# A nanobody against adenosylcobinamide kinase

The target is adenosylcobinamide kinase from Bacillota, possibly a single domain of it, and the binder is a nanobody.

Target: MVLIIGGAYQGKTEAALEIAGKEPDRVMNRVHEWIRGRMEAGADQDEIRDELFAIAEHRKDMIFVADEIGCGIVPVDAFERKYRETAGRILCDLAKQADEVYRVVAGIPGKIKG

Starting nanobody: QVQLQESGGGLVQPGGSLRLSCAASGTIIDPIGMGWYRQAPGKERELVASIMWDGETYYAESVEGRFTISRDNVKNTLYLQMNSLKPEDTAMYYCRDSVKGSWGQGTQVTVSS

The two are predicted to dock like this:
Amino acid sequence: MVLIIGGAYQGKTEAALEIAGKEPDRVMNRVHEWIRGRMEAGADQDEIRDELFAIAEHRKDMIFVADEIGCGIVPVDAFERKYRETAGRILCDLAKQADEVYRVVAGIPGKIKG
Amino acid sequence: QVQLQESGGGLVQPGGSLRLSCAASGTIIDPIGMGWYRQAPGKERELVASIMWDGETYYAESVEGRFTISRDNVKNTLYLQMNSLKPEDTAMYYCRDSVKGSWGQGTQVTVSS
């Protein structure tokens, strides 16, 4: 699968759609927010990671899009600290499994793996 | 295994409207994403519209502004509202689950004077 990362509002979804071409249903956007929603529903890191890996195993040409989490000020709220850690660890696991990884800065994708 | 069933097709005059529905039977459809595809006689199946897990939508250029995809997660139903229909919209319309790749059986849309 392909992983696309970068800061918020950097044009990651647009880059993913260019890679997807005529198959925009390959794109799972905002995976970092999907992770947050799963955590709010009581899922732990291993459950969330296994769900994303199962998606990638079932559809091997998936394109995952996520904001980079963990830059900036450490949150005061305990949930936000756990989210930052959980999302960061899961995205690292995705990047290790991915065939290609792109980082998008100011609308410009740069391949960093693959 | 999820079985997808399309409905709402039919014969309509140019400029008319139809609303397609796609209902799941059996196991709940994977919530990650869904889409509508169409295939005209002698042509390849093409994407018409898709909706992502967070509600973000994408449309083929040929239907943008005329068609609207939507999803009712309570009813587990995908919709395609088709307005300002043209003869070139004539095709068999299919819904598809984006992760599992499941297809419906199709519903015919025919736009003719």
């Amino acid at each position: 699968m392909v992983l696309i990362i970068g800061g918020a509002y950097q044009g990651k979804t647009e880059a993913a759609l260019e890679i997807a071409g005529k198959e925009p249903d390959r794109v799972m956007n905002r995976v970092h927010e999907w992770i947050r929603g799963r955590m709010e529903a009581g899922a732990d890191q291993d459950e969330i990671r296994d769900e994303l890996f199962a998606i990638a195993e079932h559809r091997k040409d998936m394109i995952f899009v996520a904001d980079e989490i963990g830059c900036g000020i450490v949150p005061v709220d305990a949930f936000e600290r756990k989210y930052r850690e959980t999302a960061g660890r899961i995205l690292c696991d995705l990047a290790k499994q991915a065939d290609e990884v792109y980082r998008v800065v100011a609308g410009i994708p740069g391949k960093i793996k693959g | 295994q999820v079985q997808l069933q399309e409905s709402g097709g039919g014969l309509v005059q140019p400029g008319g409207s139809l609303r397609l529905s796609c209902a799941a039977s059996g196991t709940i459809i994977d919530p990650i994403g869904m889409g509508w595809y169409r295939q005209a006689p002698g042509k390849e199946r093409e994407l018409v519209a898709s909706i992502m897990w967070d509600g973000e939508t994408y449309y083929a250029e040929s239907v943008e502004g005329r068609f609207t995809i939507s999803r009712d997660n309570v009813k587990n139903t995908l919709y395609l509202q088709m307005n300002s229909l043209k003869p070139e919209d004539t095709a068999m319309y299919y819904c598809r689950d984006s992760v599992k790749g499941s297809w419906g059986q199709g519903t015919q849309v025919t736009v003719s004077s």

Residues are numbered sequentially along each chain, without an antibody numbering scheme. Every structure and binding outcome here is computed, and none is measured.

The starting design sits across the target's loop from Val27 to Arg30 and the nearby helices. CDR2 covers that loop, with its Trp53 reaching the target's Glu33 and Trp34. CDR3 lies along the target's Asp25, Ile55, His58 and Arg59, while Ile32 of CDR1 rests on Met28 and Ile55. From the framework, Tyr37 hydrogen-bonds to the target's Asp25 and Leu47 leans on Pro24.

Swaps are always in the nanobody, and each variant is compared with the parent sequence, the best design up to that point.

## CDR2 and the target's Asn29 loop

The first variant combines W53Q and K100E. Trp53 hydrogen-bonds to the backbone of the target's Asn29 and lies against Arg30, Glu33 and Trp34, while Lys100 rests on the target's His58 and makes a backbone hydrogen bond to it. The pair is predicted to be severely damaging, and no reliable pose emerges. Glutamine probably cannot replace the broad indole surface, though the charge reversal at 100 may share the blame.

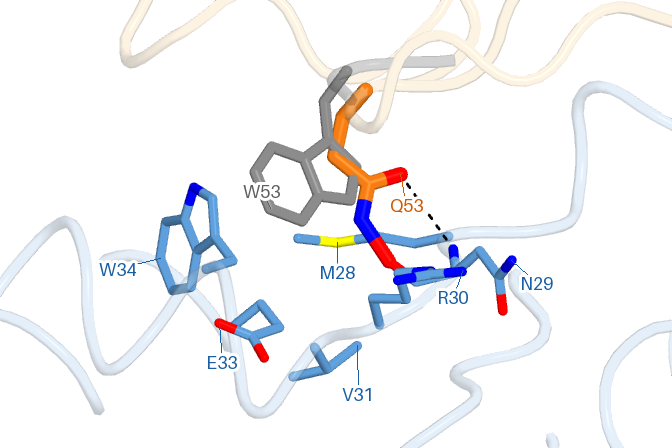
W53Q near the target's Asn29, Arg30, Glu33 and Trp34, with the old side chain gray, the new one orange and target residues blue. Here and below, any dashes link polar atoms that lie close in one sampled model; the text follows the consensus of the predictions, so the two can differ.

S50R and Y58L change the flanks of CDR2, where Ser50 grazes the target's Pro24 and Tyr58 leans on Leu17. This variant comes out behind in the prediction. Its placement is uncertain, so I can only suggest that arginine crowds a small site or that leucine lacks the ring's reach.

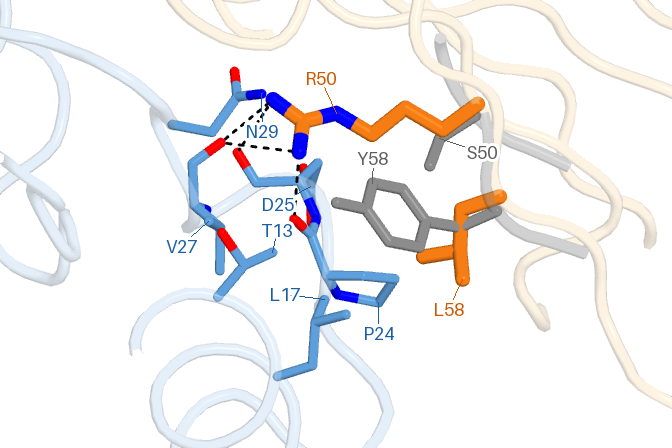
S50R and Y58L with the target's Leu17, Pro24 and Asp25.

I32F and W53F put phenylalanine in place of both the isoleucine on the target's Met28 and Ile55 and the tryptophan on the Asn29 loop. Together they are expected to hurt, and the model cannot settle on a pose. Phenylalanine has no ring NH to offer a backbone, and at 32 it may be too bulky.

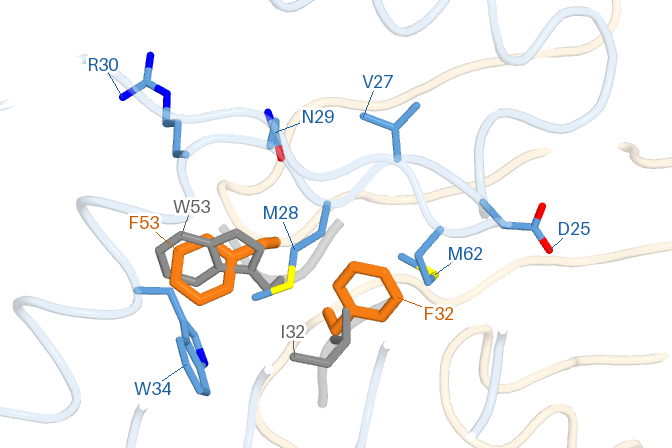
I32F and W53F beside the target's Met28, Asn29, Arg30 and Trp34.

Next, W53E replaces the same tryptophan, and E56R replaces a glutamate hydrogen-bonded to the target's Asn29. The result is a much poorer predicted binder with no dependable geometry. Charge is a plausible culprit: the swaps could put an acid near the target's Glu33 and a base near Arg30, besides removing the indole.

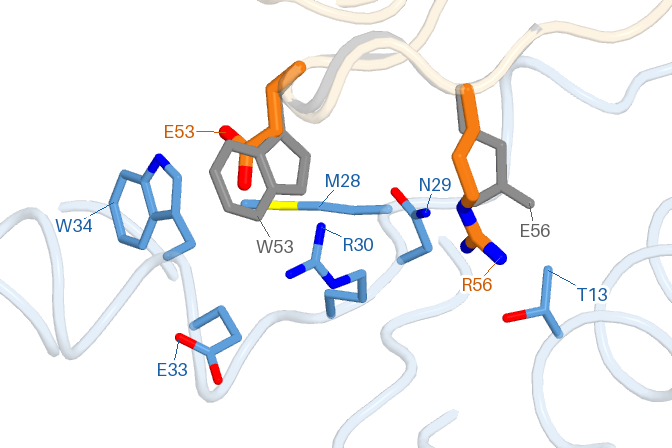
W53E and E56R, laid onto the parent's pose, with the target's Asn29, Arg30 and Glu33.

M52S and D54P fall on either side of Trp53. Met52 covers the target's Val27 and Asn29, and Asp54 hydrogen-bonds to Asn29 and forms a salt bridge with Arg30. The swaps are predicted to destabilize the complex, leaving the pose unresolved. Serine gives up hydrophobic surface, while proline removes the carboxylate and may distort the turn.

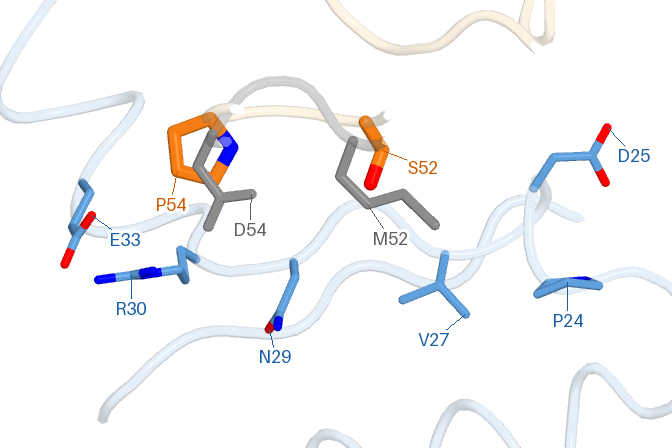
M52S and D54P near the target's Val27, Asn29 and Arg30.

## CDR3 and the target's Asp25, His58 and Arg59

R96I removes an arginine that forms a salt bridge with the target's Asp25 but also sits near the like-charged Arg59. It comes with V99W, at a valine nestled against the target's Ile55 and His58. The prediction puts this variant behind, without a trustworthy pose. Tryptophan may overfill the valine's site, and any relief from repulsion at 96 does not rescue the pair.

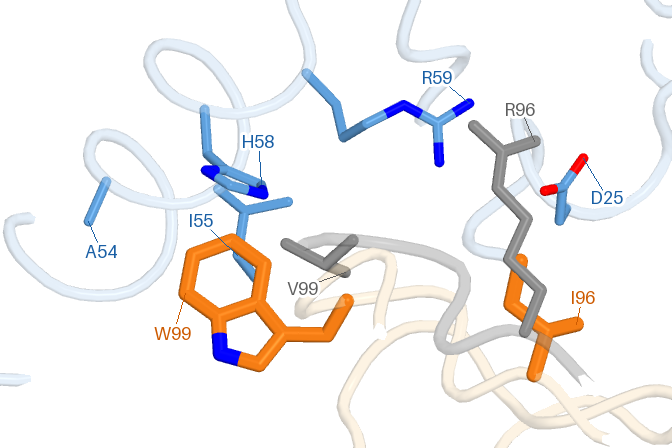
R96I and V99W with the target's Asp25, Ile55, His58 and Arg59.

D54E lengthens the acid facing the target's Asn29 and Arg30. S98D alters a serine that lies against the target's Asp25 and makes a backbone hydrogen bond to Arg59. These swaps are expected to hurt badly, and no convincing complex forms. A new carboxylate beside Asp25 would probably be repelled, although the longer acid at 54 could also contribute.

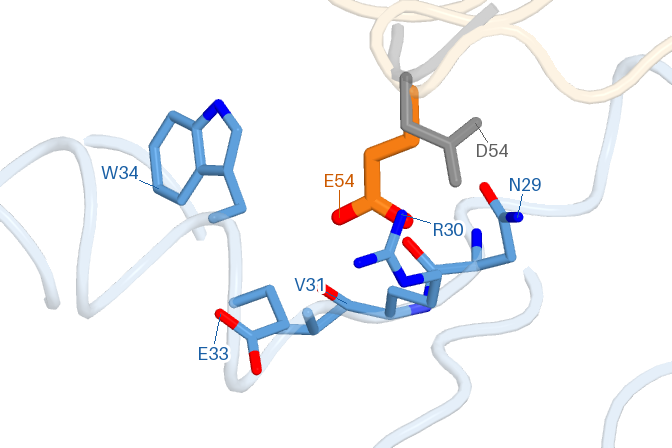
D54E, laid onto the parent's pose, near the target's Asn29 and Arg30.

R96L and S98K change both CDR3 residues lying near the target's Asp25 and Arg59. The combination is predicted to be damaging, again with an uncertain pose. Lysine might seem a good partner for Asp25, but it is long for a serine's site and would keep a positive charge near Arg59.

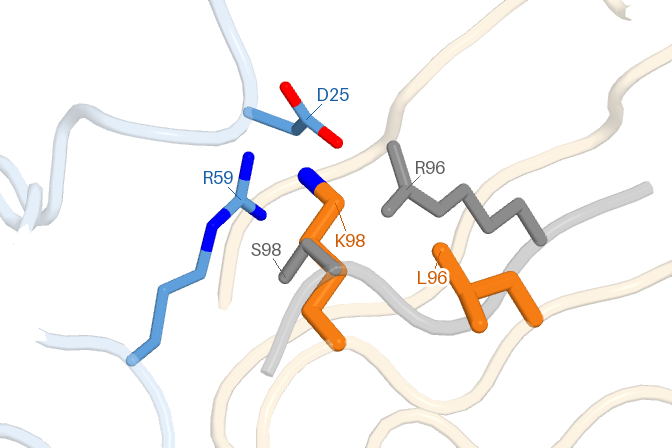
R96L and S98K with the target's Asp25 and Arg59.

## The edges of CDR2 and CDR3

E56D shortens the acid hydrogen-bonded to the target's Asn29, and G101L adds a side chain where CDR3 has no steady contact. This variant comes out ahead in the prediction and becomes the parent sequence. Asp56 keeps the hydrogen bond, and Leu101 settles against the target's Arg59. Tyr58 also gains the target's Pro24, while Lys100 slips mostly off His58. Leucine may help by covering the aliphatic stem of Arg59, but neither swap is tested alone.

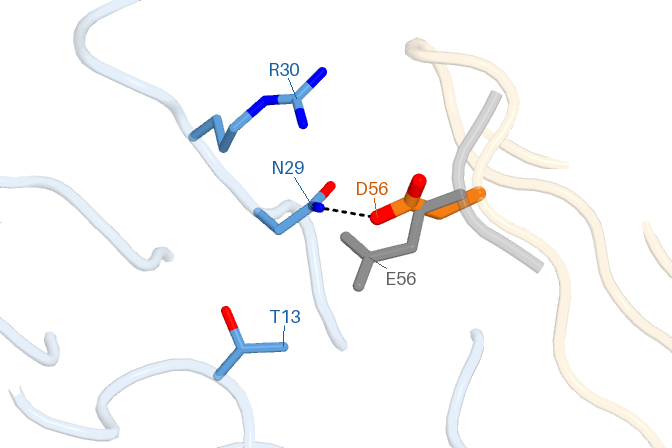
E56D with the target's Thr13, Asn29 and Arg30.

S50N and K100Y replace residues with only glancing contacts, Ser50 to the target's Pro24 and Asp25, and Lys100 to His58. The pair is predicted to stabilize the complex, so both swaps are carried forward. Asn50 now presses on Asp25 and Tyr100 on His58, though Tyr58 leaves the target's Leu17. A modestly larger neutral residue seems to fill the gap at 50, and a tyrosine ring is a plausible partner for an imidazole.

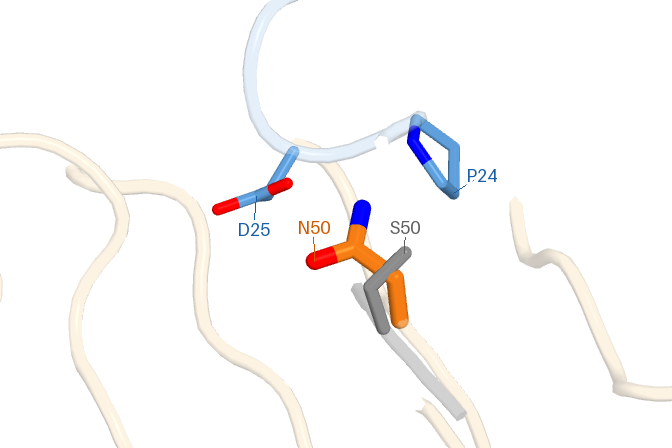
S50N beside the target's Pro24 and Asp25.

## The center of the interface

W53Y changes the tryptophan, which in this parent spans the target's Met28, Arg30, Glu33 and Trp34 and still bonds to the Asn29 backbone. R96H changes an arginine now notable only for its closeness to the target's Arg59. The variant falls far behind in the prediction. Tyr53 keeps Met28 and Trp34 and bonds to the Trp34 backbone, but loses Asn29, Arg30 and Glu33. His96 gains a hydrogen bond to the target's Asp25 as Tyr37 loses its own. The weakened hold on the loop is the likelier cause.

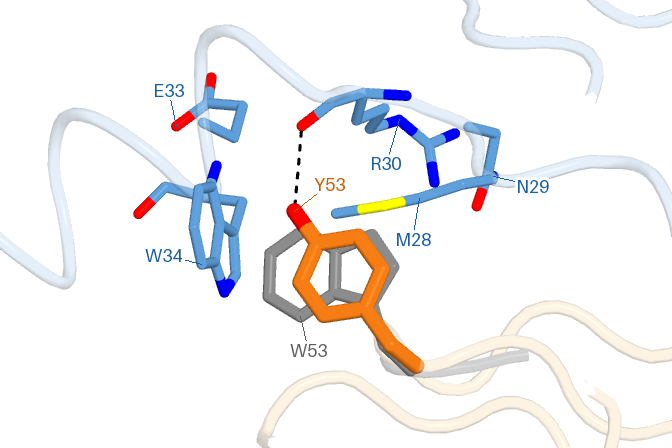
W53Y among the target's Met28, Asn29, Arg30, Glu33 and Trp34.

D54E returns, at the aspartate that engages the target's Asn29 and Arg30, now with S98G at the serine against Asp25 and Arg59. This is a poorer predicted binder. Glu54 still bonds to Asn29 and touches Arg30, but the salt bridge is gone. Gly98 keeps the backbone bond to Arg59 and loses Asp25, while Asn50 picks up Pro24. Both positions may be sensitive to side-chain length.

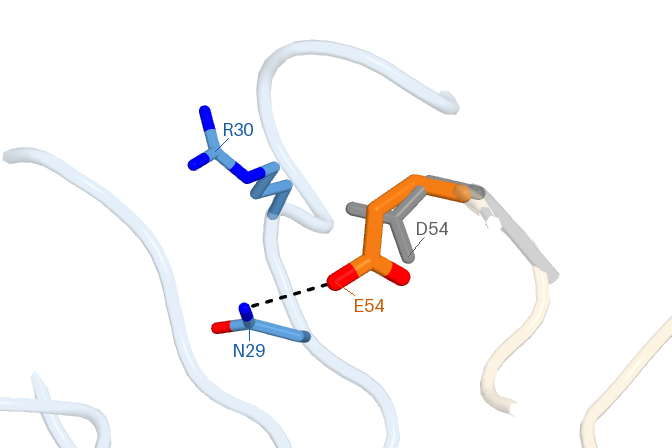
D54E against the target's Asn29 and Arg30.

D30M alters a CDR1 residue with no steady contact, and R96Y replaces the arginine near the target's Arg59. The swaps are expected to hurt. Met30 finds no partner, Tyr96 rests on the target's Asp25, Asp54 packs against Arg30, and Val99 loses His58. The ring may displace CDR3, but these contacts do not clearly explain the result.

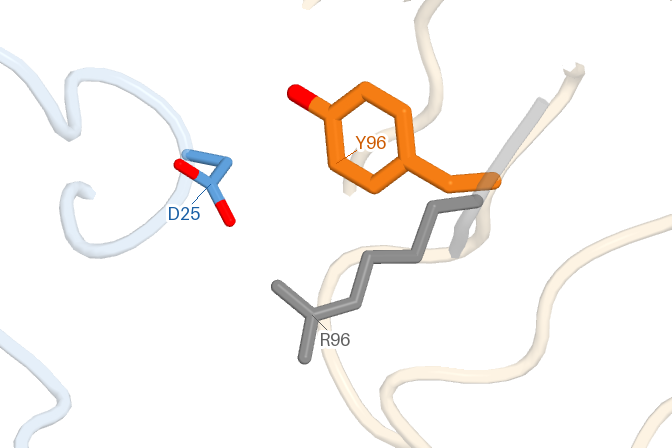
R96Y next to the target's Asp25.

## CDR1 and the aromatic sites

P31L changes a CDR1 proline that has no lasting contact, and M52L changes the methionine over the target's Val27 and Asn29. The pair is predicted to be advantageous, and both swaps join the parent sequence. Leu31 stays clear of the target, while Leu52 shifts to its Asp25. Ser98 gains a hydrogen bond to Asp25 and Tyr58 recovers Leu17, though Tyr37 loses its bond to Asp25 and Trp53 leaves Met28. A snugger fit around Asp25 could explain the gain, as could freeing CDR1 from proline.

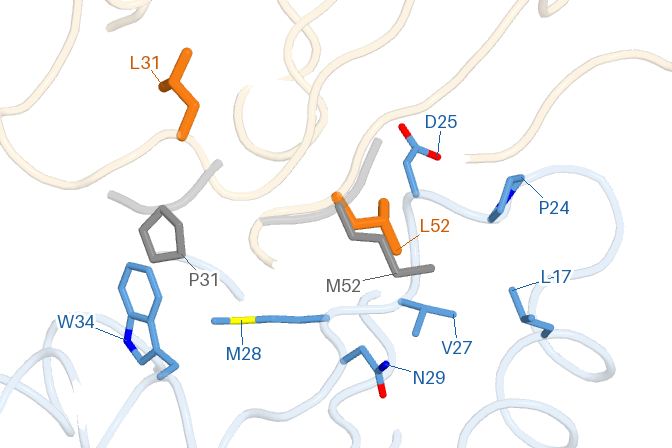
P31L and M52L with the target's Asp25, Val27 and Asn29.

I29A trims an isoleucine that just brushes the target's Glu51, and Y100W enlarges the ring on His58. They are predicted to destabilize the complex markedly. Ala29 makes no steady contact, and Trp100 stays on His58. Ile32 loses the target's Trp34 and Leu52 loses Asp25, although Tyr37 regains its hydrogen bond and Arg96 moves away from Arg59. Such scattered changes suggest that the binder shifts, perhaps because Ile29 supports CDR1 or because the indole is too large.

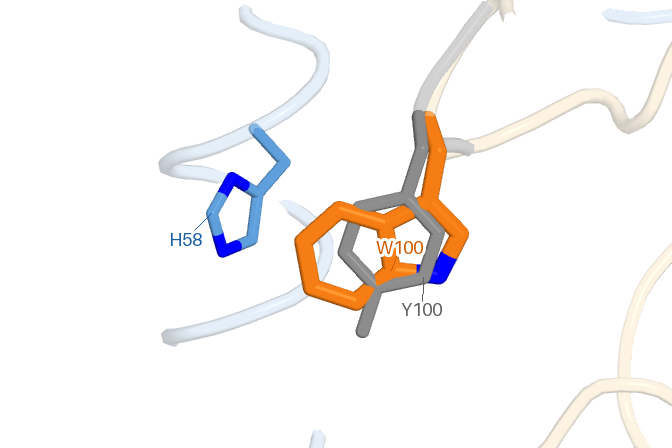
Y100W against the target's His58.

L52F replaces the leucine on the target's Asp25, and W53F replaces the tryptophan on the Asn29 loop. The prediction places this variant far behind. Phe52 lies on Val27 and Asn29, and Phe53 keeps Arg30, Glu33 and Trp34 but loses the backbone hydrogen bond. Tyr37 regains Asp25, yet Ile32 leaves Trp34 and Ile55, and Tyr58 leaves Leu17. The missing indole NH and the extra bulk at 52 may both matter.

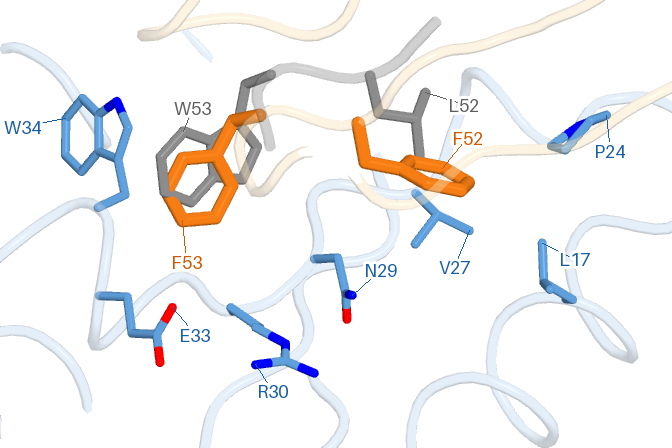
L52F and W53F with the target's Val27, Asn29, Arg30, Glu33 and Trp34.

## What this target wants

The best design carries P31L, S50N, M52L, E56D, K100Y and G101L. It is a much better predicted binder than the start, with a confidently modelled interface.

Final nanobody: QVQLQESGGGLVQPGGSLRLSCAASGTIIDLIGMGWYRQAPGKERELVANILWDGDTYYAESVEGRFTISRDNVKNTLYLQMNSLKPEDTAMYYCRDSVYLSWGQGTQVTVSS

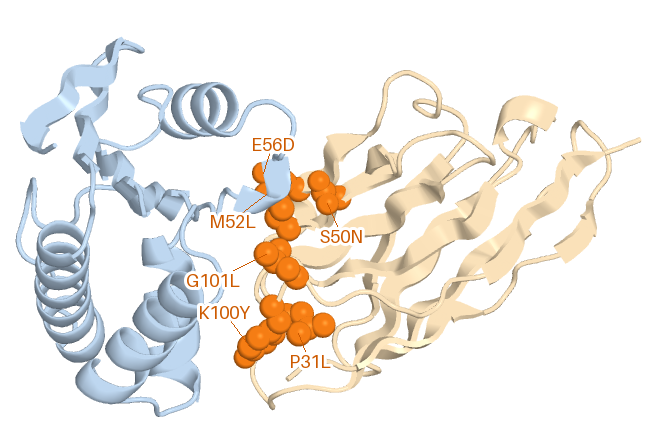
The final complex, with the target pale blue, the nanobody pale orange and side chains that differ from the start as orange spheres.

Because the swaps come in pairs, preferences at single positions are inferences. The predictions most consistently favor tryptophan at binder position 53, combining broad packing on the target's Arg30, Glu33 and Trp34 with a hydrogen bond to the Asn29 backbone. Every variant replacing it loses ground, even with another aromatic. Beside it, they favor a short acid at 54 to engage the target's Asn29. Aspartate is also kept at 56, though it has no steady contact in the final model.

Around the target's Asp25, the predictions favor modest, neutral side chains: Asn50, Leu52 and Ser98. The binder's Ile32 and Val99 supply compact hydrophobic cover for Ile55, and its Leu47 and Tyr58 cover the Leu17 and Pro24 patch. Along CDR3, tyrosine at 100 appears to suit the target's His58, and leucine at 101 its Arg59.

The predictions argue against new charges at 50, 53 and 98, larger rings at 32, 52, 99 and 100, and trimming Ile29. They also favor keeping Arg96: despite its awkward closeness to the target's Arg59, no variant replacing it comes out ahead.